The starting design is a 64-residue minibinder directed at a bleomycin resistance family protein from Pseudomonadota.

Target sequence: MGRWYTRPMMFVTDVDAAAAFYVDRLGFAEAWMFRDDAGRKFVSQVDRDDSEIILSGQWPDKVGKGMLFIELTAPDWQALPAALEARDVAFRWGWWGYRTLIVADPDGNELYFPDPEDPGGGPA

Starting sequence: SKIEIEVPPEAKFSLLSYVRFQMQVSEADMLKGILQGLKKISGGDPDYEEVIREVEARIRELEQ

Predicted starting complex, target first:
Amino acid sequence: MGRWYTRPMMFVTDVDAAAAFYVDRLGFAEAWMFRDDAGRKFVSQVDRDDSEIILSGQWPDKVGKGMLFIELTAPDWQALPAALEARDVAFRWGWWGYRTLIVADPDGNELYFPDPEDPGGGPA
Amino acid sequence: SKIEIEVPPEAKFSLLSYVRFQMQVSEADMLKGILQGLKKISGGDPDYEEVIREVEARIRELEQ
Repeated sequence: MGRWYTRPMMFVTDVDAAAAFYVDRLGFAEAWMFRDDAGRKFVSQVDRDDSEIILSGQWPDKVGKGMLFIELTAPDWQALPAALEARDVAFRWGWWGYRTLIVADPDGNELYFPDPEDPGGGPA
Repeated sequence: SKIEIEVPPEAKFSLLSYVRFQMQVSEADMLKGILQGLKKISGGDPDYEEVIREVEARIRELEQ
């Protein structure tokens, strides 16, 4: 009851397409969603382990400006490039004192995966 | 407008907490759509019914 709990919101133009990307390309699972009169999703939550992300199409001025750090165990991080390549997901590397793998979603929101074994200060 | 909500039983509280967020940021017309969607999936569940009453109260507040 007294613990803080957060769920980041990432803003997108097409929630159906964004949810499919997180689910099919990044291995998330869709937890819940709202559809409008036309049957189109306008908000959805996607989950993977402790990462719970709300994808919202309700704020067009915020689209594509999200950035989130996702910390993985060393085995998961080491396996990530091959998993992304197998699913045809582009990624790039960050270079500011330790290695970080960066994935952009279809709207330009960025997911940062820091190397957990970086001796310069990465997580244990 | 009509809003359809899809939620498995294990995600009930995740959804309901998001509805409470919507009460703080949405206009009355959006909340009316959400209310209709909640009523369709509630099935008499007291957790849903509690949030439904909160949404109804918020709508009344916004329309004063």

The binder's first strand pairs with a target strand, Glu4 and Glu6 making backbone hydrogen bonds to target Arg35 and Met33. Its first helix lays Leu15 and Tyr18 over target Trp32 and Phe34, while Ser14 hydrogen-bonds to target Arg7, Trp32 and Gln45. From the second helix, Met30 and Ile34 reach target Phe42 and Phe34, respectively. All structures and binding outcomes here come from computation rather than experiment. Each step alters the parent sequence, meaning the best design up to that point.

The first step, Glu4Thr + Pro8Gln, is predicted to bind far better than the starting design. Thr4, a residue well suited to strands, keeps the backbone bond to target Arg35. Pro8 only grazed target Ala31, whereas Gln8 rests against it and forms a backbone hydrogen bond. Proline lacks an amide hydrogen, so its replacement plausibly extends the strand pairing, although neither change is tested alone. Both are carried forward.

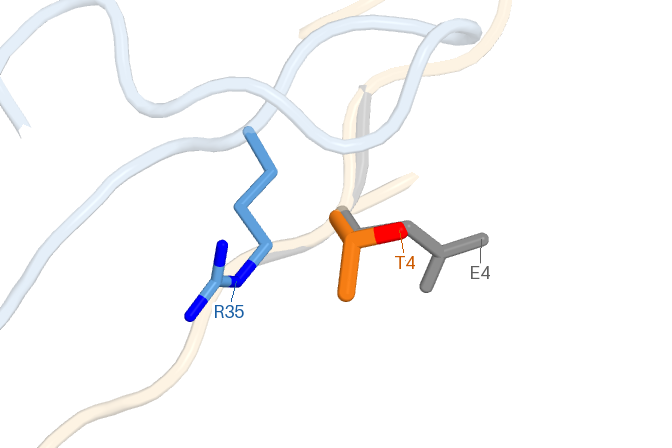
Glu4Thr beside target Arg35, with the old side chain gray, the new one orange and target residues blue. Each close-up shows one of several predicted models, with close polar atoms joined by dashes; a bond that most other predictions lack is treated as absent in the text.

When Ile5Met + Gln8Trp + Phe21Ile + Ile34Phe is introduced, predicted binding declines sharply, and no reliable pose emerges. In the parent sequence, both isoleucines contact target Phe34, Gln8 pairs with target Ala31, and Phe21 meets target Met9. Reshaping so many contacts may spoil the fit despite the hydrophobic replacements.

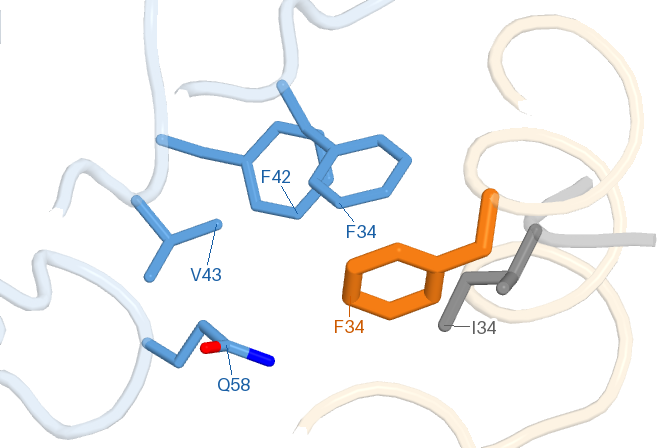
Ile34Phe with target Phe34, Phe42, Val43 and Gln58.

Predicted binding after Ile3Thr + Ser17Ala + Tyr18His + Gln22Met is stronger. Gln22 scarcely reached target Gln58, but Met22 settles against target Phe34 and Phe42, aromatic rings that suit a flexible, nonpolar chain. Thr3 preserves the contact with those same rings. His18 still lies on target Trp32, Val43 and Ile54, giving up tyrosine's contact with Phe34 and hydrogen bond to Gln58. Ala17 cannot keep serine's bond to target Arg7, and binder Ser14 now simply leans on that arginine. The added nonpolar contact may outweigh these losses, though no single change can be credited. This variant becomes the parent sequence.

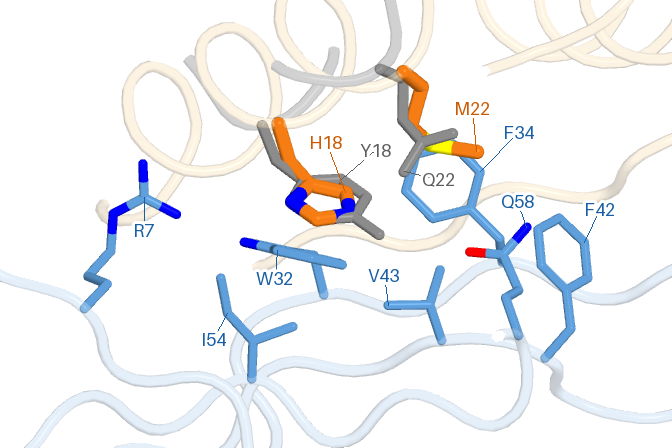
Tyr18His + Gln22Met with target Trp32, Phe34, Phe42, Val43, Ile54 and Gln58.

For Thr3Ile + Thr4Glu + His18Tyr + Met22Glu, the prediction is greatly weakened binding, with no dependable pose. The first three changes restore residues that the starting design accommodates. Suspicion therefore falls on Glu22, which would put a charge where methionine covers target Phe34 and Phe42.

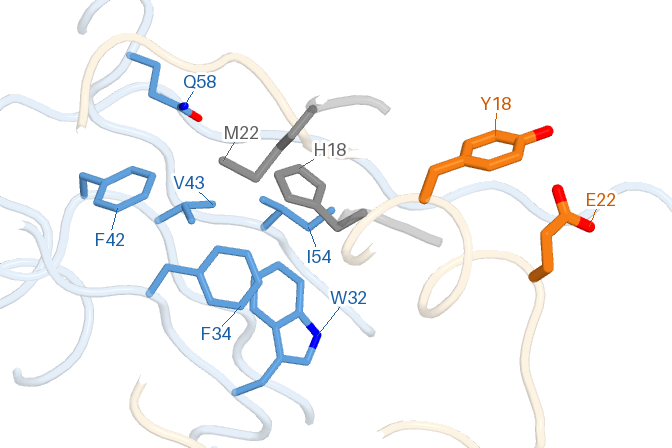
His18Tyr + Met22Glu with target Trp32, Phe34, Phe42 and Gln58.

Introducing Lys2Glu + Ile34Phe gives a decline in computed binding. Glu2 retains the backbone bond to target Asp37 but brings a like charge near it. The binder's new Phe34 touches target Phe42 as well as Phe34, while binder Met22 loses its contact with the latter. Repulsion or crowding could each be responsible.

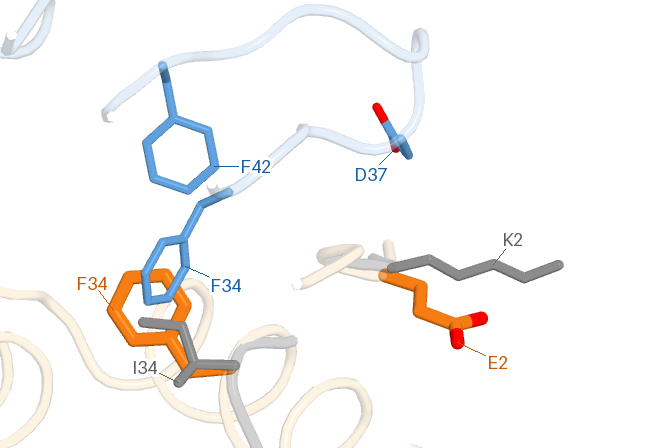
Lys2Glu + Ile34Phe with target Phe34, Asp37 and Phe42.

With Thr3Gln + Thr4Tyr + Glu6Val + Ala17Asp, modelled binding comes out much weaker than for the parent sequence. Tyr4 and Val6 maintain the strand pairing, Tyr4 adds contact with target Asp36, and Asp17 forms a salt bridge with target Arg7. However, Gln3 leaves target Phe34 and Phe42 for a hydrogen bond to Arg35, and binder Lys2 loses its backbone pairing with target Asp37. The new polar contacts apparently fail to compensate.

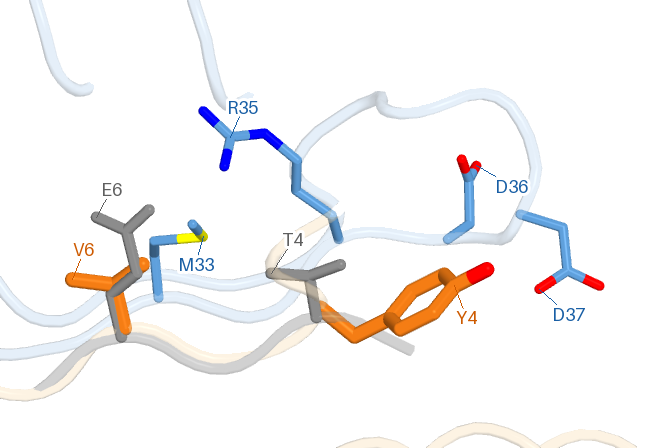
Thr4Tyr + Glu6Val with target Met33, Arg35, Asp36 and Asp37.

The Thr3Asn + Val7His + Ala11Thr + Ile34Lys variant is judged far worse in predicted binding, and its placement is uncertain. The original residues cover target Phe34, Phe42, Trp32 and Ala31. Every replacement is more polar, which probably suits this hydrophobic surface poorly.

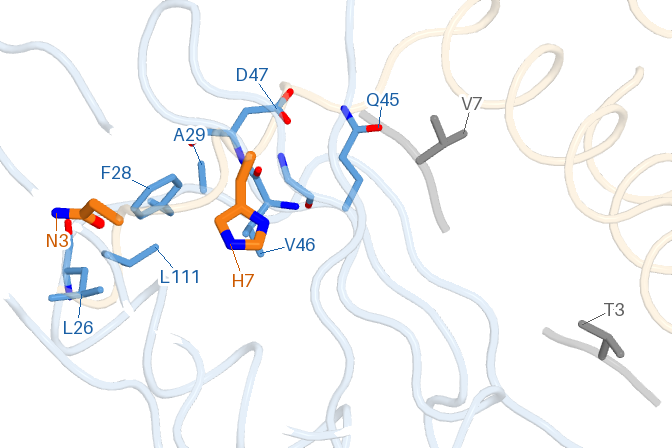
Thr3Asn + Val7His, laid onto the earlier pose, with target residues including Leu26, Phe28, Gln45 and Val46.

When Glu6Ser + Ala11Pro + Ala17Leu + Ile34Leu is introduced, expected binding falls steeply and no convincing pose is found. Serine offers less side chain to target Met33, proline constrains the loop beside target Ala31, and the leucines alter the shape presented to target Arg7 and Phe34. Their effects cannot be separated.

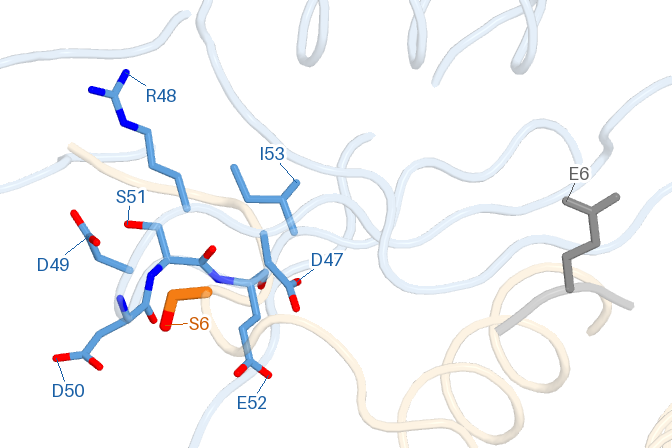
Glu6Ser, laid onto the earlier pose, with target residues Asp47 to Ile53.

Predicted binding after Ala11Ser + Ser14Lys + Met22Phe + Ile34Arg is much weaker, again without a trustworthy pose. Lys14 would replace a small hydrogen-bonding partner of target Trp32 and Gln45 with a long cation near Arg7. Arg34 would bring charge to target Phe34, so there are likely liabilities even apart from the polar Ser11 and bulky Phe22.

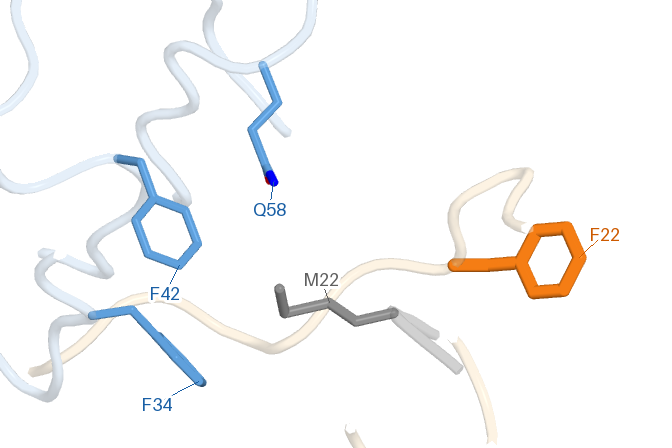
Ala11Ser's companion change Met22Phe, laid onto the earlier pose, with target Phe34, Phe42 and Gln58.

For Ser1Lys + Val19Thr, computed binding is severely weakened and the pose is unresolved. Ser1 only brushes target Asp37, whereas Val19 sits against target Phe34. Threonine has valine's shape but carries a hydroxyl, which may be costly to bury there.

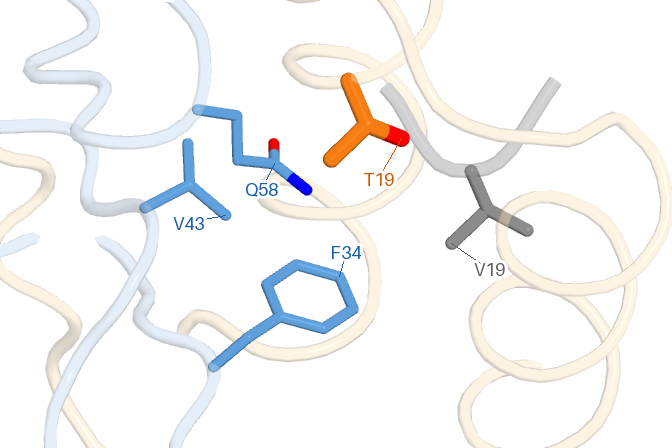
Val19Thr, laid onto the earlier pose, with target Phe34, Val43 and Gln58.

Introducing Ser14Pro + Leu15Lys brings a large decline in predicted binding, leaving no credible pose. Proline removes the hydroxyl available to target Trp32 and Gln45, and lysine places a charge where leucine spans target Trp32 and Phe34. Either could undermine the seating of the helix.

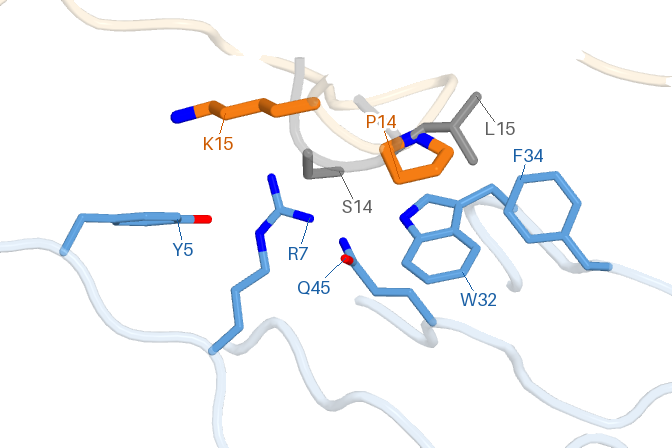
Ser14Pro + Leu15Lys with target Arg7, Trp32, Phe34 and Gln45.

With Lys2His + Glu6Tyr, modelled binding comes out far weaker. His2 no longer holds target Asp37, and the backbone of Tyr6 bonds to target Trp32 instead of Met33. Binder Thr3 also leaves target Phe34 and Phe42. The strand appears to have slipped, and new contacts along the first helix do not make up for it.

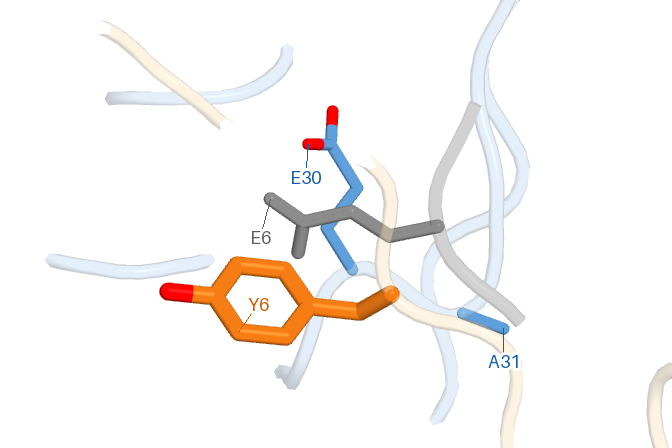
Glu6Tyr, with the old binder laid onto the new pose, near target Glu30 and Ala31.

The Glu6Asp + Ile34Met variant is predicted to bind worse than the parent sequence. Asp6 still pairs with and touches target Met33, and Met34 still meets target Phe34. The contacts do not explain the decline, though aspartate is generally less favorable in strands.

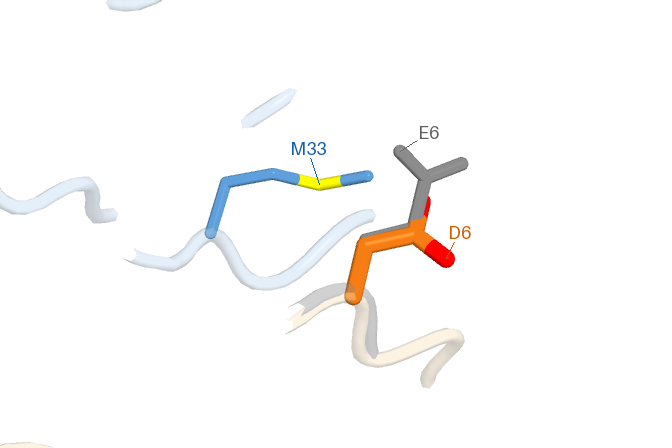
Glu6Asp beside target Met33.

When Lys2Arg + Val7Asn + Ser14Gln + Met22Ser is introduced, computed binding drops greatly and no pose can be trusted. Asn7 and Ser22 withdraw nonpolar surface from target Trp32, Phe34 and Phe42, while Gln14 may be too long for serine's place beside target Gln45.

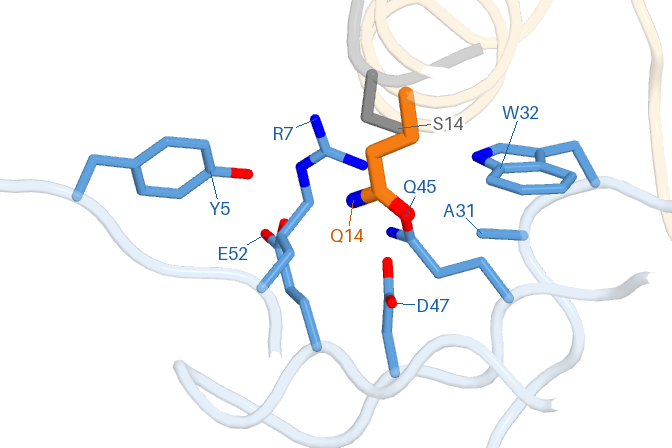
Ser14Gln, laid onto the earlier pose, with target Arg7, Trp32 and Gln45.

Predicted binding after Lys2Arg + Leu15Trp is far weaker. Arg2 keeps the backbone bond to target Asp37, and Trp15 contacts target Trp32 and Phe34 as leucine did. The contacts give no clear cause, although the larger ring may fit poorly.

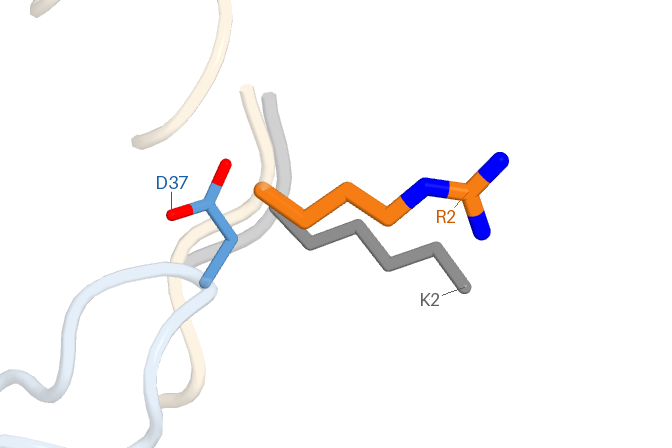
Lys2Arg beside target Asp37.

For Thr3Val + Met22Leu + Ser26Ala + Gln36Ser, predicted binding is essentially unchanged. Val3 covers target Phe34 and Phe42 as threonine did, Leu22 retains Phe34 but not Phe42, and binder positions 26 and 36 make no lasting contact before or after. Similarly sized, nonpolar replacements seem tolerated at positions 3 and 22. The parent sequence is retained.

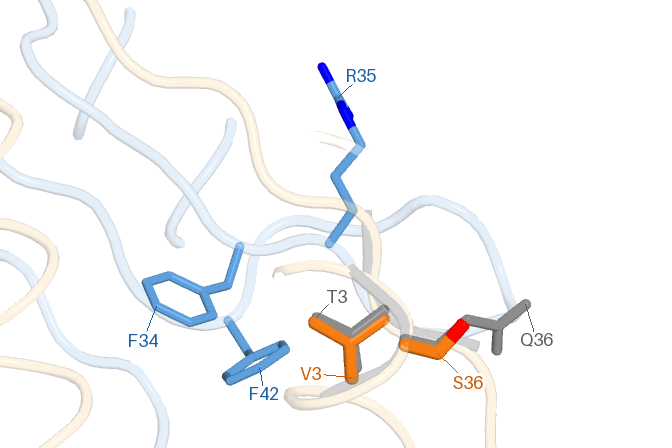
Thr3Val + Gln36Ser with target Phe34, Arg35 and Phe42.

Introducing Glu6Lys + Val7Ile produces a large fall in expected binding, with no reliable pose. Lys6 reverses the charge beside target Met33, near the Arg35 with which glutamate forms a salt bridge in the starting design. Ile7 adds bulk against target Trp32. Either might disturb the strand pairing.

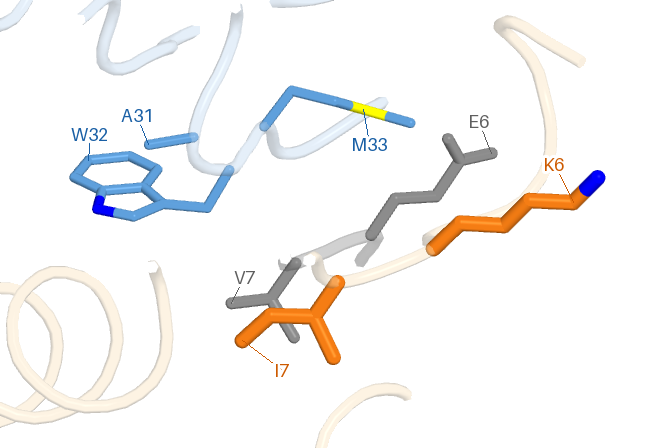
Glu6Lys + Val7Ile, laid onto the earlier pose, with target Ala31, Trp32 and Met33.

The best design overall is that of the third step, carrying Ile3Thr + Glu4Thr + Pro8Gln + Ser17Ala + Tyr18His + Gln22Met. It has a confidently modelled interface and is predicted to bind far better than the starting design.

Final sequence: SKTTIEVQPEAKFSLLAHVRFMMQVSEADMLKGILQGLKKISGGDPDYEEVIREVEARIRELEQ

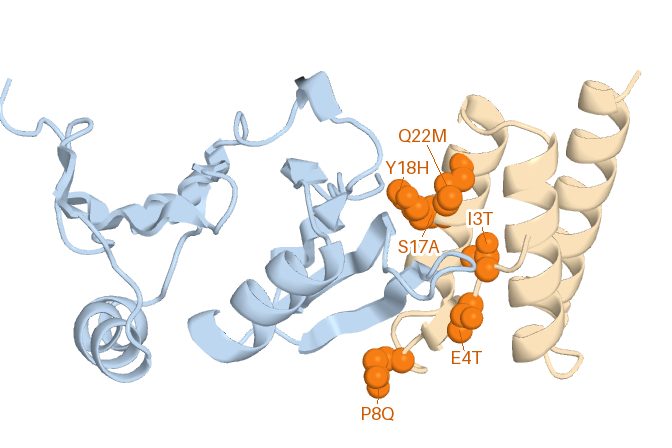
The final complex, with the target pale blue, the binder pale orange and side chains that differ from the start as orange spheres.

For this target, the predictions favor a strand whose backbone at binder positions 2, 4, 6 and 8 pairs with target Asp37, Arg35, Met33 and Ala31, preferably with Lys2, Thr4, Glu6 and Gln8. They also favor close cover of target Trp32, Phe34 and Phe42: threonine or valine at binder position 3, methionine or leucine at 22, and the aliphatic Ile5, Val7, Leu15, Val19 and Ile34. Small Ala11 and Ser14, with His18 over target Val43 and Ile54, complete the preferred surface. Because changes come in groups, these individual preferences remain inferences. The predictions argue against charged or strongly polar groups on the aromatic patch, added bulk at binder positions 14, 15 and 34, and new polar contacts gained at the expense of strand pairing or hydrophobic cover.